Reading a minibinder's interface with ribulose-phosphate 3-epimerase

The surface covered by this binder is a patch of loops and short helices on ribulose-phosphate 3-epimerase from Actinomycetota, where hydrophobic side chains lie among polar groups. The binder is a 66-residue minibinder with two helices. None of the designs has been made or assayed, so every structure and binding effect here is a prediction.

Target sequence: MERELLIAPSILSADFSCLAEQVAKAAEGGADLLHVDVMDGHFVPNITIGPLVVESLKRSTILPIDVHLMIDNPERYLDQFIEAGASWISFHVEATNHSHRVIQRIKEYPGVKAGVALNPATPVTYLHHILEDLDFVLIMSVNPGFGGQKFIPNALEKIEVVRHMIDSKGLDVKIQVDGGISAANADRVVLKGAEILVAGSAIFGAEDIPQAVRGIRKAAPI

Starting binder: SEEEAREAQREQFLKNAAKMFQKLAAFFAGLFAQAEEKGESGEEVMDLFLRSMEEQAEMVLDYLNS

Here is the predicted structure of the unmutated complex.
């Protein structure tokens, strides 16, 4: 089965003093999205950036911005991030009692892709009644909150199960995977059904950023 | 103890928050340099910077008050 592979470099691992240059190099290497991790210090024990920084990034890159909300009560902040320039936006199912309502709110914005993220321990059954409303599912292969962590092998089974859930219903929902992705494991992750690979340090920690992006794409079976 | 673990978590949070403030300052310094190269006023960039720092400070205060 052939699926289009998207690569989304995560700026969490980038050098912010030359961020625009590093992002341009990732785009030169064939990156498809710019992955932006938003942390509030409550859902995860760290803070990163807010909508104004997203707005500033939007002005400095041609890549669509993929916002990953690692925040409590994402419903309070959706409009701000979308209006700042998010083209793709995901929130954690664990962060709200109202995931269906959050998805419907995102879908009110034309052209914005709605996603739901699952932490490593969260069962895929949380998707059962919302999957058909999504554009993508984000499967965390590390515990969220910090960059540079190692890929959690149990995520491979979770990816495969979600792939089967999507296919059995005939849905057009993409699987995104975030955490510990590199050329060394991209083939296994894509083989299990992933379509969007988020990579941070594997790309921005490399001396040759364009080649790091190309290396991840070459390692995948497509 | 629980109290000692909570205090260690707060200390680590503040260290991480300080690092993020430094990253954002570096990011906006780069935007300032770009505006200067184009012969543009830095007023828009300065406004975004100050409001972004206020946003970050609000996140830190919200954490400390929780």
């Amino acid at each position: 089965m052939e699926r289009e592979l998207l690569i989304a470099p995560s700026i969490l691992s980038a050098d912010f003093s030359c961020l625009a240059e590093q992002v341009a190099k990732a785009a030169e290497g064939g990156a498809d999205l710019l992955h932006v991790d938003v942390m509030d210090g409550h859902f995860v024990p760290n803070i990163t950036i807010g909508p104004l920084v997203v707005e500033s990034l939007k002005r400095s890159t041609i890549l669509p911005i993929d916002v990953h909300l690692m925040i409590d009560n994402p419903e309070r902040y959706l409009d701000q991030f979308i209006e700042a320039g998010a083209s793709w936006i995901s929130f954690h199912v664990e962060a709200t009692n109202h995931s269906h309502r959050v998805i419907q709110r995102i879908k009110e914005y034309p052209g914005v892709k709605a996603g739901v993220a699952l932490n490593p321990a969260t069962p895929v059954t949380y998707l059962h009644h919302i999957l058909e409303d999504l554009d993508f599912v984000l499967i965390m292969s590390v515990n969220p909150g910090f960059g540079g962590q190692k890929f959690i092998p149990n995520a491979l089974e979770k990816i495969e199960v979600v792939r089967h859930m999507i296919d059995s219903k005939g849905l057009d929902v993409k699987i995104q995977v975030d955490g510990g992705i590199s050329a060394a494991n991209a083939d296994r992750v894509v083989l299990k059904g992933a379509e969007i690979l988020v990579a941070g340090s594997a790309i921005f920690g490399a001396e040759d950023i364009p080649q790091a992006v190309r290396g991840i794409r070459k390692a995948a079976p497509i | 103890s629980e109290e000692e673990a909570r205090e260690a978590q707060r200390e680590q949070f503040l260290k991480n928050a300080a690092k993020m403030f430094q990253k954002l300052a570096a990011f906006f310094a780069g935007l300032f340099a770009q505006a200067e190269e184009k012969g543009e006023s830095g007023e828009e960039v300065m406004d975004l910077f100050l409001r972004s720092m206020e946003e970050q400070a609000e996140m830190v205060l919200d954490y400390l008050n929780s």

Each variant is built on the template, meaning the best design so far, and compared with it. The starting binder is the first template.

1. Problem: Summarise the predicted binding consequence of changing lysine 23 to arginine. Solution: Essentially unaltered binding, so the template stands. Lys23, on the binder's first helix, lies against target Phe16. Arginine keeps that contact and hydrogen-bonds to the backbone of target Ile11, Leu12 and Ala14. Other contacts both form and lapse, with binder Met20 leaving target Phe16 and binder Leu24 leaving target Val53, and such losses may offset the new bonds.

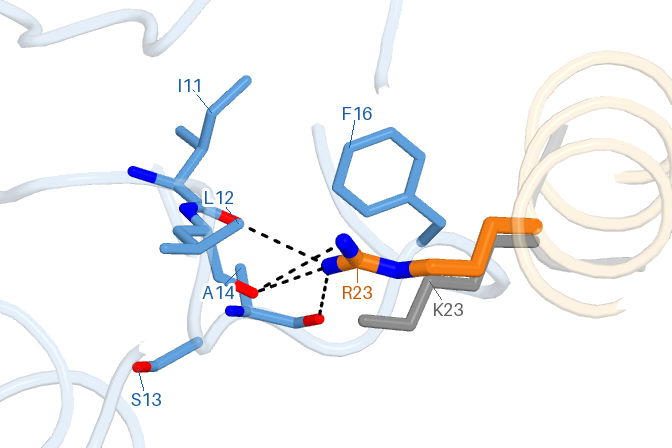
Lysine 23 (old side chain, gray) to arginine (new, orange), with target Ile11, Leu12, Ala14 and Phe16 in blue. Each close-up shows one of several predicted models, with close polar atoms joined by dashes; only those that persist from model to model count as bonds in the text.

2. Problem: Classify the predicted effect of glutamine 9 to arginine on binding as increased, decreased or unchanged. Solution: Unchanged, and the substitution is not kept. Gln9, early in the first helix, only grazes target Pro45, and arginine finds no lasting partner. The position appears too peripheral for the added charge to matter.

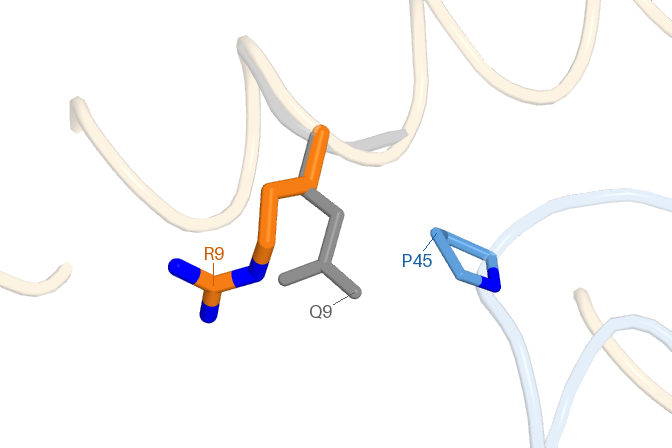
Glutamine 9 to arginine, shown with target Pro45.

3. Problem: True or false: the variant with leucine 31 to glutamine and leucine 48 to lysine is predicted to bind less tightly than the template. Solution: True, far less tightly, and both are dropped. Binder Leu31 brushes target Ser56, while Leu48, on the second helix, lightly meets target Leu52, Glu55, Ser56 and Arg59. The variant cannot be placed reliably on the target. Losing hydrophobic side chains may be responsible, but this pair cannot show which substitution matters.

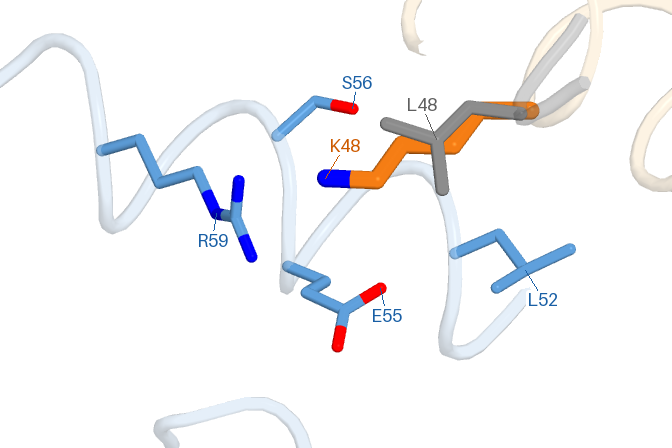
Leucine 48 to lysine, shown with target Leu52, Glu55, Ser56 and Arg59.

4. Problem: Is the tyrosine 63 to alanine variant predicted to bind more tightly than the template? Solution: Yes, and it becomes the template. Tyr63, near the end of the second helix, rests against target Gly41 and His42; alanine keeps only Gly41. Binder Val60 now reaches target Ile47, and binder Ser66 hydrogen-bonds to target His42, though binder Phe13 and Ala17 each give up a contact. Removing the ring plausibly lets the helix end settle against this loop.

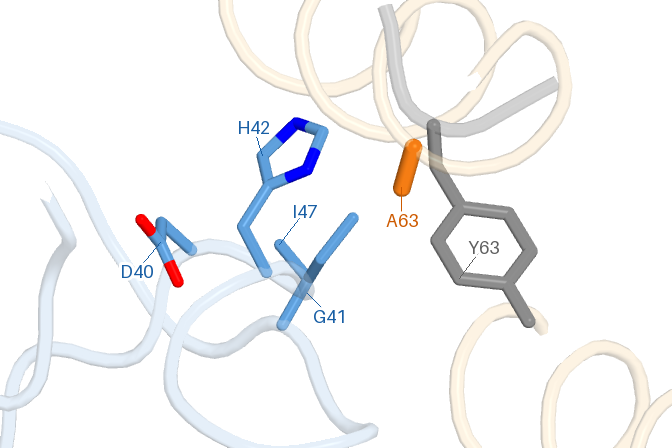
Tyrosine 63 to alanine, shown with target Gly41, His42 and Ile47.

5. Problem: What is the expected binding consequence of phenylalanine 13 to valine? Solution: Reduced binding, so phenylalanine stays. From the first helix, its ring covers target Pro45, Asn46 and Ile47. Valine makes only glancing contact with Pro45 and Ile47. It is still hydrophobic, but seems too short to cover this loop.

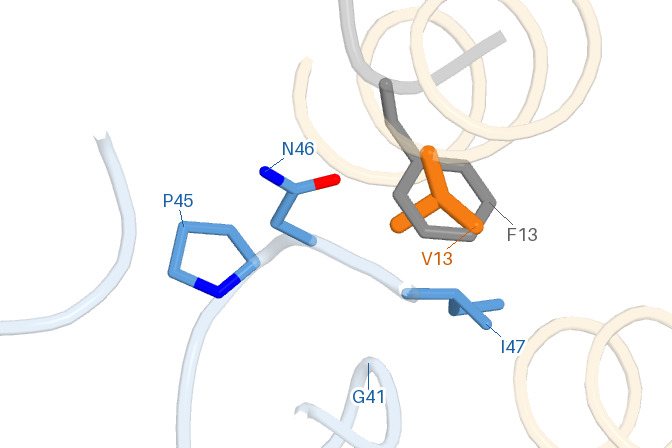
Phenylalanine 13 to valine, shown with target Pro45, Asn46 and Ile47.

6. Problem: Does modelled binding increase, decrease or stay unchanged with alanine 26 to valine and arginine 51 to histidine? Solution: It decreases, and neither is kept. Binder position 26 touches target Ser17 with either side chain. On the second helix, the long Arg51 lies against target Leu52, which histidine scarcely reaches. That thinner contact could explain the decline, as could valine's poorer fit to a helix; the substitutions are not separated.

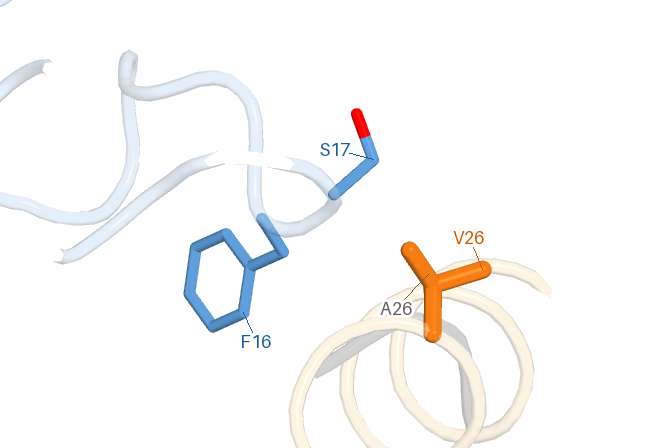
Alanine 26 to valine, shown with target Phe16 and Ser17.

7. Problem: True or false: the glutamate 55 to tryptophan variant is predicted to bind less tightly than the template. Solution: False; it binds more tightly in the model and becomes the template. Binder Glu55, midway along the second helix, touches target Gly50 and Leu52, neither of which complements its charge. Tryptophan spreads across target Ile49, Gly50 and Pro51, and a broad ring probably suits this nonpolar stretch better. Binder Phe27 also gains target Val53 as Leu24 loses it, and binder Met59 meets target Asp40.

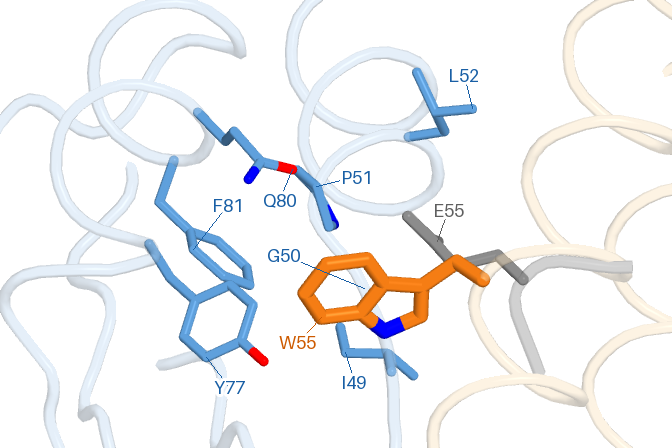
Binder glutamate 55 to tryptophan, shown with target Ile49, Gly50, Pro51 and Leu52.

8. Problem: Does phenylalanine 13 to tyrosine give tighter predicted binding than the template? Solution: No; predicted binding is much weaker, and the template stands. Tyrosine keeps target Ile47 but trades Pro45 for Gly41. Elsewhere, binder Leu24 leaves target Phe16, while binder Lys23 gains a backbone hydrogen bond to target Leu12. The added hydroxyl may displace the ring without finding a partner. Together with the valine result, this suggests that both size and nonpolar character matter here.

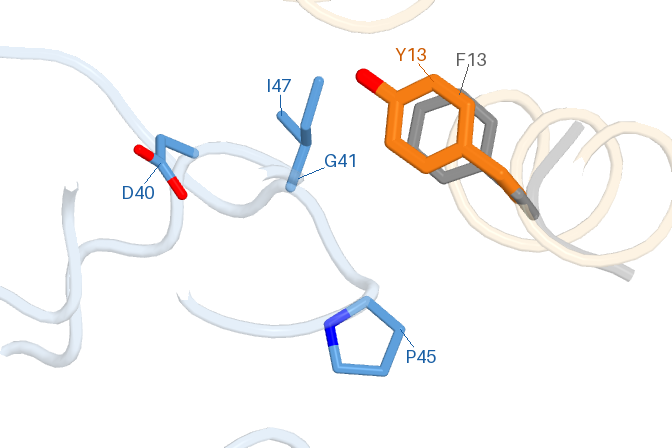
Phenylalanine 13 to tyrosine, shown with target Gly41, Pro45 and Ile47.

9. Problem: Summarise the computed effect of methionine 59 to leucine on binding. Solution: Reduced binding, so methionine remains. Both side chains reach from the second helix to target Asp40 and Ile47, so these contacts do not explain the difference. Branched leucine may fit less readily than flexible methionine. Among the accompanying shifts, binder Leu24 again loses target Phe16.

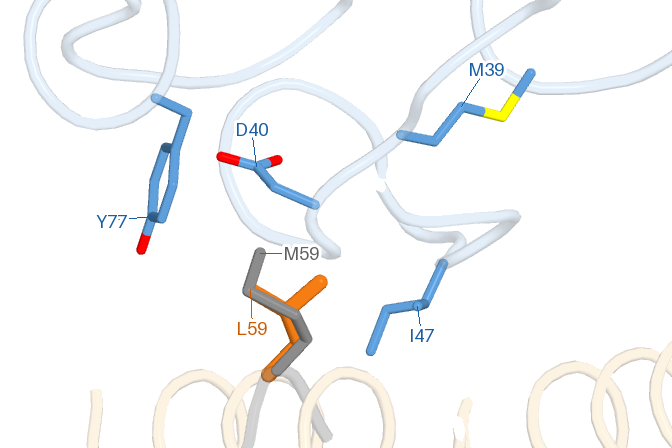
Methionine 59 to leucine, shown with target Asp40 and Ile47.

10. Problem: On the current template, classify the predicted effect of lysine 23 to arginine as increased, decreased or unchanged binding. Solution: Increased, and this variant becomes the template. Arginine retains lysine's contact with target Phe16, and its guanidinium group, a good partner for carbonyl oxygens, brings hydrogen bonds to the backbone of target Leu12 and Ala14. Unlike in variant 1, no contacts are lost elsewhere, which may be why similar bonds now pay off.

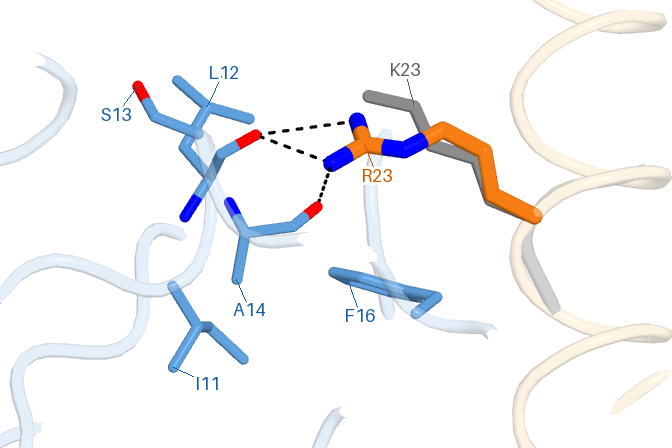
Lysine 23 to arginine, shown with target Leu12, Ala14 and Phe16.

11. Problem: True or false: combining glutamine 9 to arginine with leucine 24 to isoleucine weakens predicted binding. Solution: False; predicted binding is tighter, and both enter the template. Binder position 9 stays clear of the target. In the first helix, Leu24 touches target Phe16, whereas isoleucine meets the hydrophobic Ile49 and Val53. Binder Phe28 gains target Ser56, while binder Met20 and Ser52 each lose a contact. The repacking points toward isoleucine, but it is not tested alone, so the gain belongs to the pair.

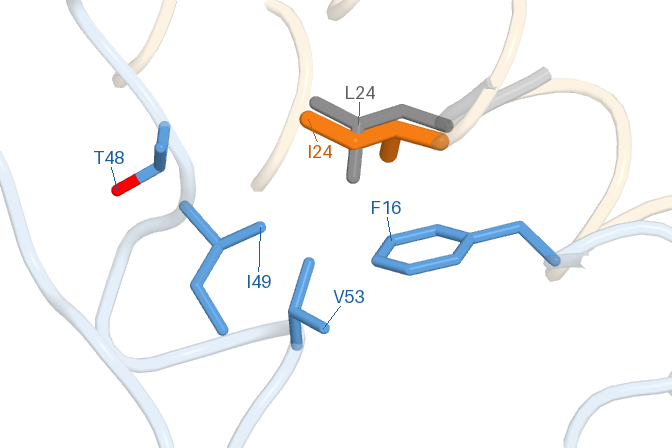
Leucine 24 to isoleucine, shown with target Phe16, Ile49 and Val53.

12. Problem: Is the leucine 48 to lysine variant expected to bind more tightly than the template? Solution: No; expected binding is far weaker, and leucine stays. Binder Leu48 rests against target Glu55, so a positive charge might look attractive, yet the lysine variant has no dependable bound arrangement. Target Arg59 is also nearby. Repulsion from it, or loss of leucine's nonpolar surface, could outweigh the attraction.

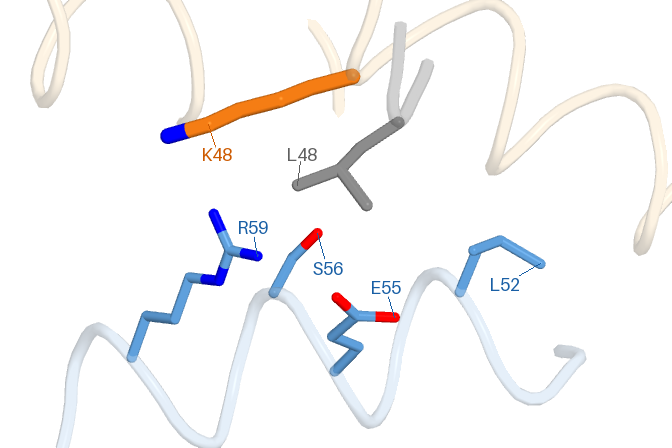
Leucine 48 to lysine, with the variant laid onto the earlier design's pose beside target Glu55 and Arg59.

13. Problem: What binding consequence is predicted for glutamine 34 to tyrosine? Solution: Essentially unaltered binding, and the template is retained. Gln34, late in the first helix, just skims target Ala20, and tyrosine makes no persistent contact. A large ring apparently adds little without a surface to lie against.

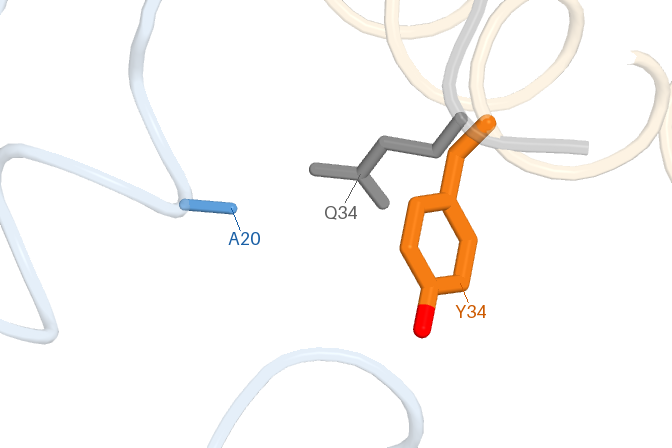
Glutamine 34 to tyrosine, shown with target Ala20.

14. Problem: Classify predicted binding after phenylalanine 21 to arginine and leucine 48 to lysine as increased, decreased or unchanged. Solution: Sharply decreased, and both are dropped. Binder Phe21, in the first helix, has no regular target partner, while Leu48 touches target Glu55. No trustworthy complex emerges for the variant. Since the lysine alone produces a similar loss, the effect of Arg21 remains unknown.

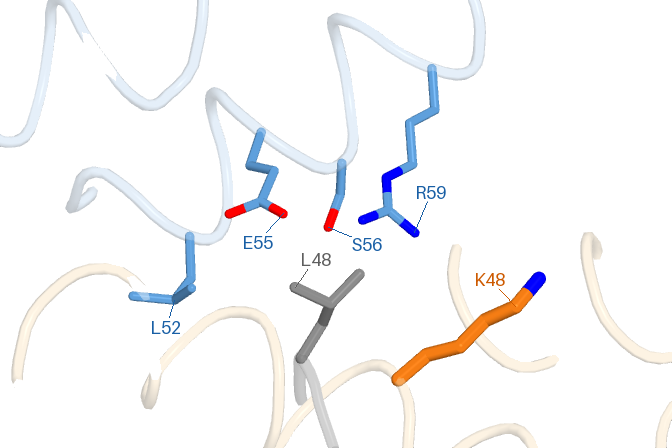
Leucine 48 to lysine, with the variant superimposed on the earlier design's pose near target Leu52, Glu55, Ser56 and Arg59.

15. Problem: True or false: the alanine 26 to asparagine variant binds less tightly than the template in the model. Solution: False; modelled binding is roughly equal, and alanine stays. Both side chains touch target Ser17, and the amide adds no hydrogen bond to the target. This first-helix position seems to tolerate a somewhat larger, polar residue without profiting from it.

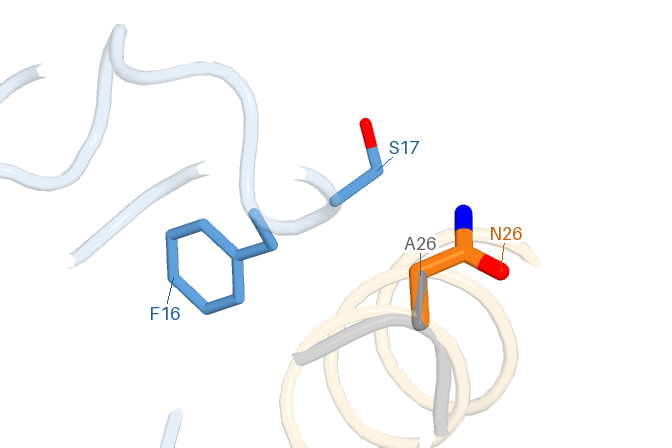
Alanine 26 to asparagine, shown with target Phe16 and Ser17.

16. Problem: Does phenylalanine 13 to valine tighten predicted binding relative to the current template? Solution: No; predicted binding is weaker, and phenylalanine remains. This time valine keeps both target Pro45 and Ile47, though presumably with less surface than the ring. Binder Asn16 and Phe28 pick up packing contacts, but binder Asp62 loses its hydrogen bond to target His42. As in variant 5, the smaller side chain seems a poorer fit.

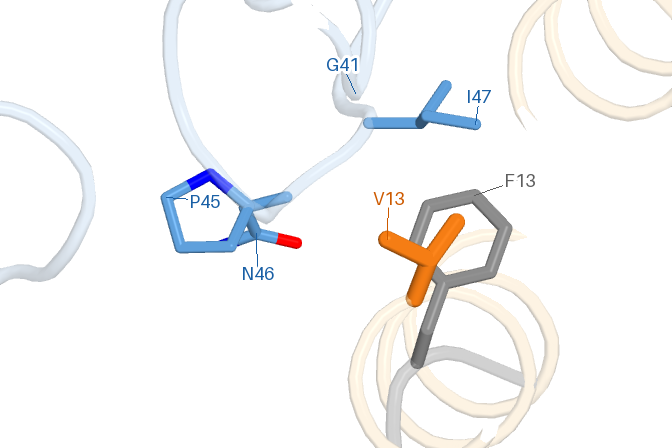
Phenylalanine 13 to valine, shown with target Pro45 and Ile47.

17. Problem: Summarise the predicted binding consequence of phenylalanine 13 to valine together with leucine 48 to lysine. Solution: Reduced binding, and neither is kept. Binder Val13 loses target Pro45 and only grazes Ile47. Binder Lys48 forms a salt bridge with target Glu55 but sits near the like charge of target Arg59, supporting the suspected repulsion. Binder Asn16 also loses its hydrogen bond to target Asn46, and binder Met59 leaves target Ile47. The contacts do not explain why the pair fares less badly than lysine alone.

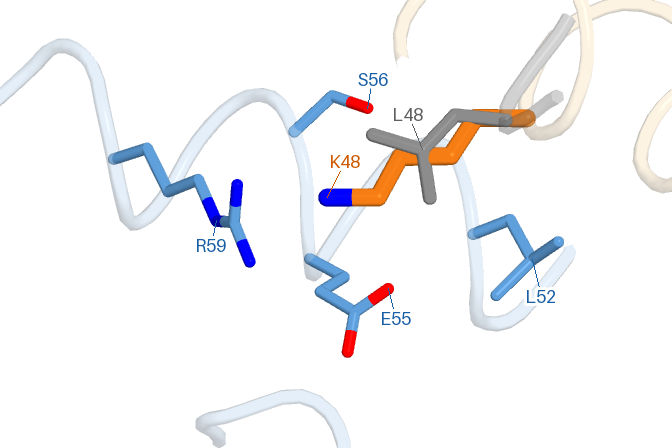
Leucine 48 to lysine, shown with target Glu55 and Arg59.

18. Problem: Is computed binding increased, decreased or unchanged by methionine 20 to leucine? Solution: Greatly decreased, so methionine stays. From the first helix, Met20 touches target Thr48; leucine touches Ile47 as well. Binder Trp55 gains contact with target Tyr77 and a hydrogen bond to target Gln80, but both it and binder Ile24 lose target Ile49, and binder Phe13 loses target Pro45. The branched side chain may disturb its neighbours' packing more than the new contacts can repay.

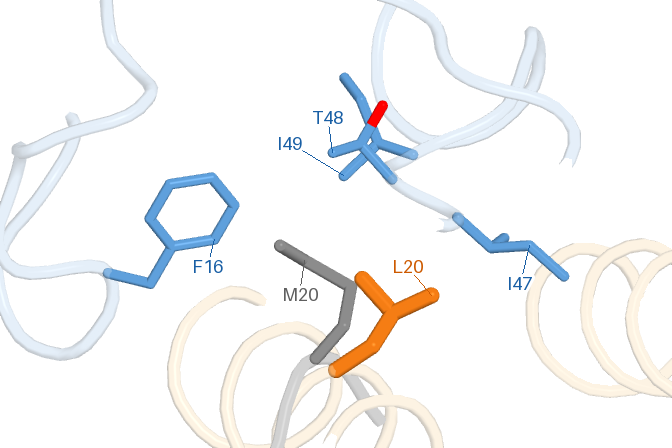
Methionine 20 to leucine, shown with target Ile47, Thr48 and Ile49.

The best design is variant 11, which is predicted to bind far better than the start and has a confidently modelled interface. It carries glutamine 9 to arginine, lysine 23 to arginine, leucine 24 to isoleucine, glutamate 55 to tryptophan and tyrosine 63 to alanine.

Final binder: SEEEAREARREQFLKNAAKMFQRIAAFFAGLFAQAEEKGESGEEVMDLFLRSMEWQAEMVLDALNS

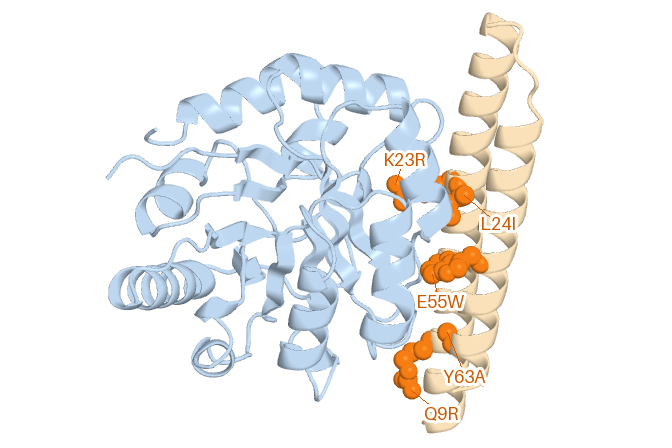
The whole final complex, with the target pale blue, the binder pale orange and the side chains that differ from the start as orange spheres.

The predictions favor well-fitted nonpolar cover for the target's stretch from Pro45 to Val53: phenylalanine at binder position 13, flexible methionines at 20 and 59, and tryptophan at 55. Isoleucine at 24 also fits, with its credit shared with Arg9. Near the target's Phe16, they favor an arginine at binder position 23 that can reach the backbone, and beside target Gly41, a small residue at binder position 63.

Other binder contacts look worth preserving, though they are never varied: Phe27 against target Phe16, Leu19, Val53, Ser56 and Leu57, the salt bridge from Glu44 to target Arg59, and the hydrogen bonds from Asn16 to target Asn46, Gln56 to the target's Thr48 backbone, and Asp62 and Ser66 to target His42.

On the binder, the predictions argue against lysine in place of Leu48, valine or tyrosine at 13, leucine at 20 or 59, and the pairing of Val26 with His51. Single substitutions tried at positions 9, 26 and 34 make little predicted difference.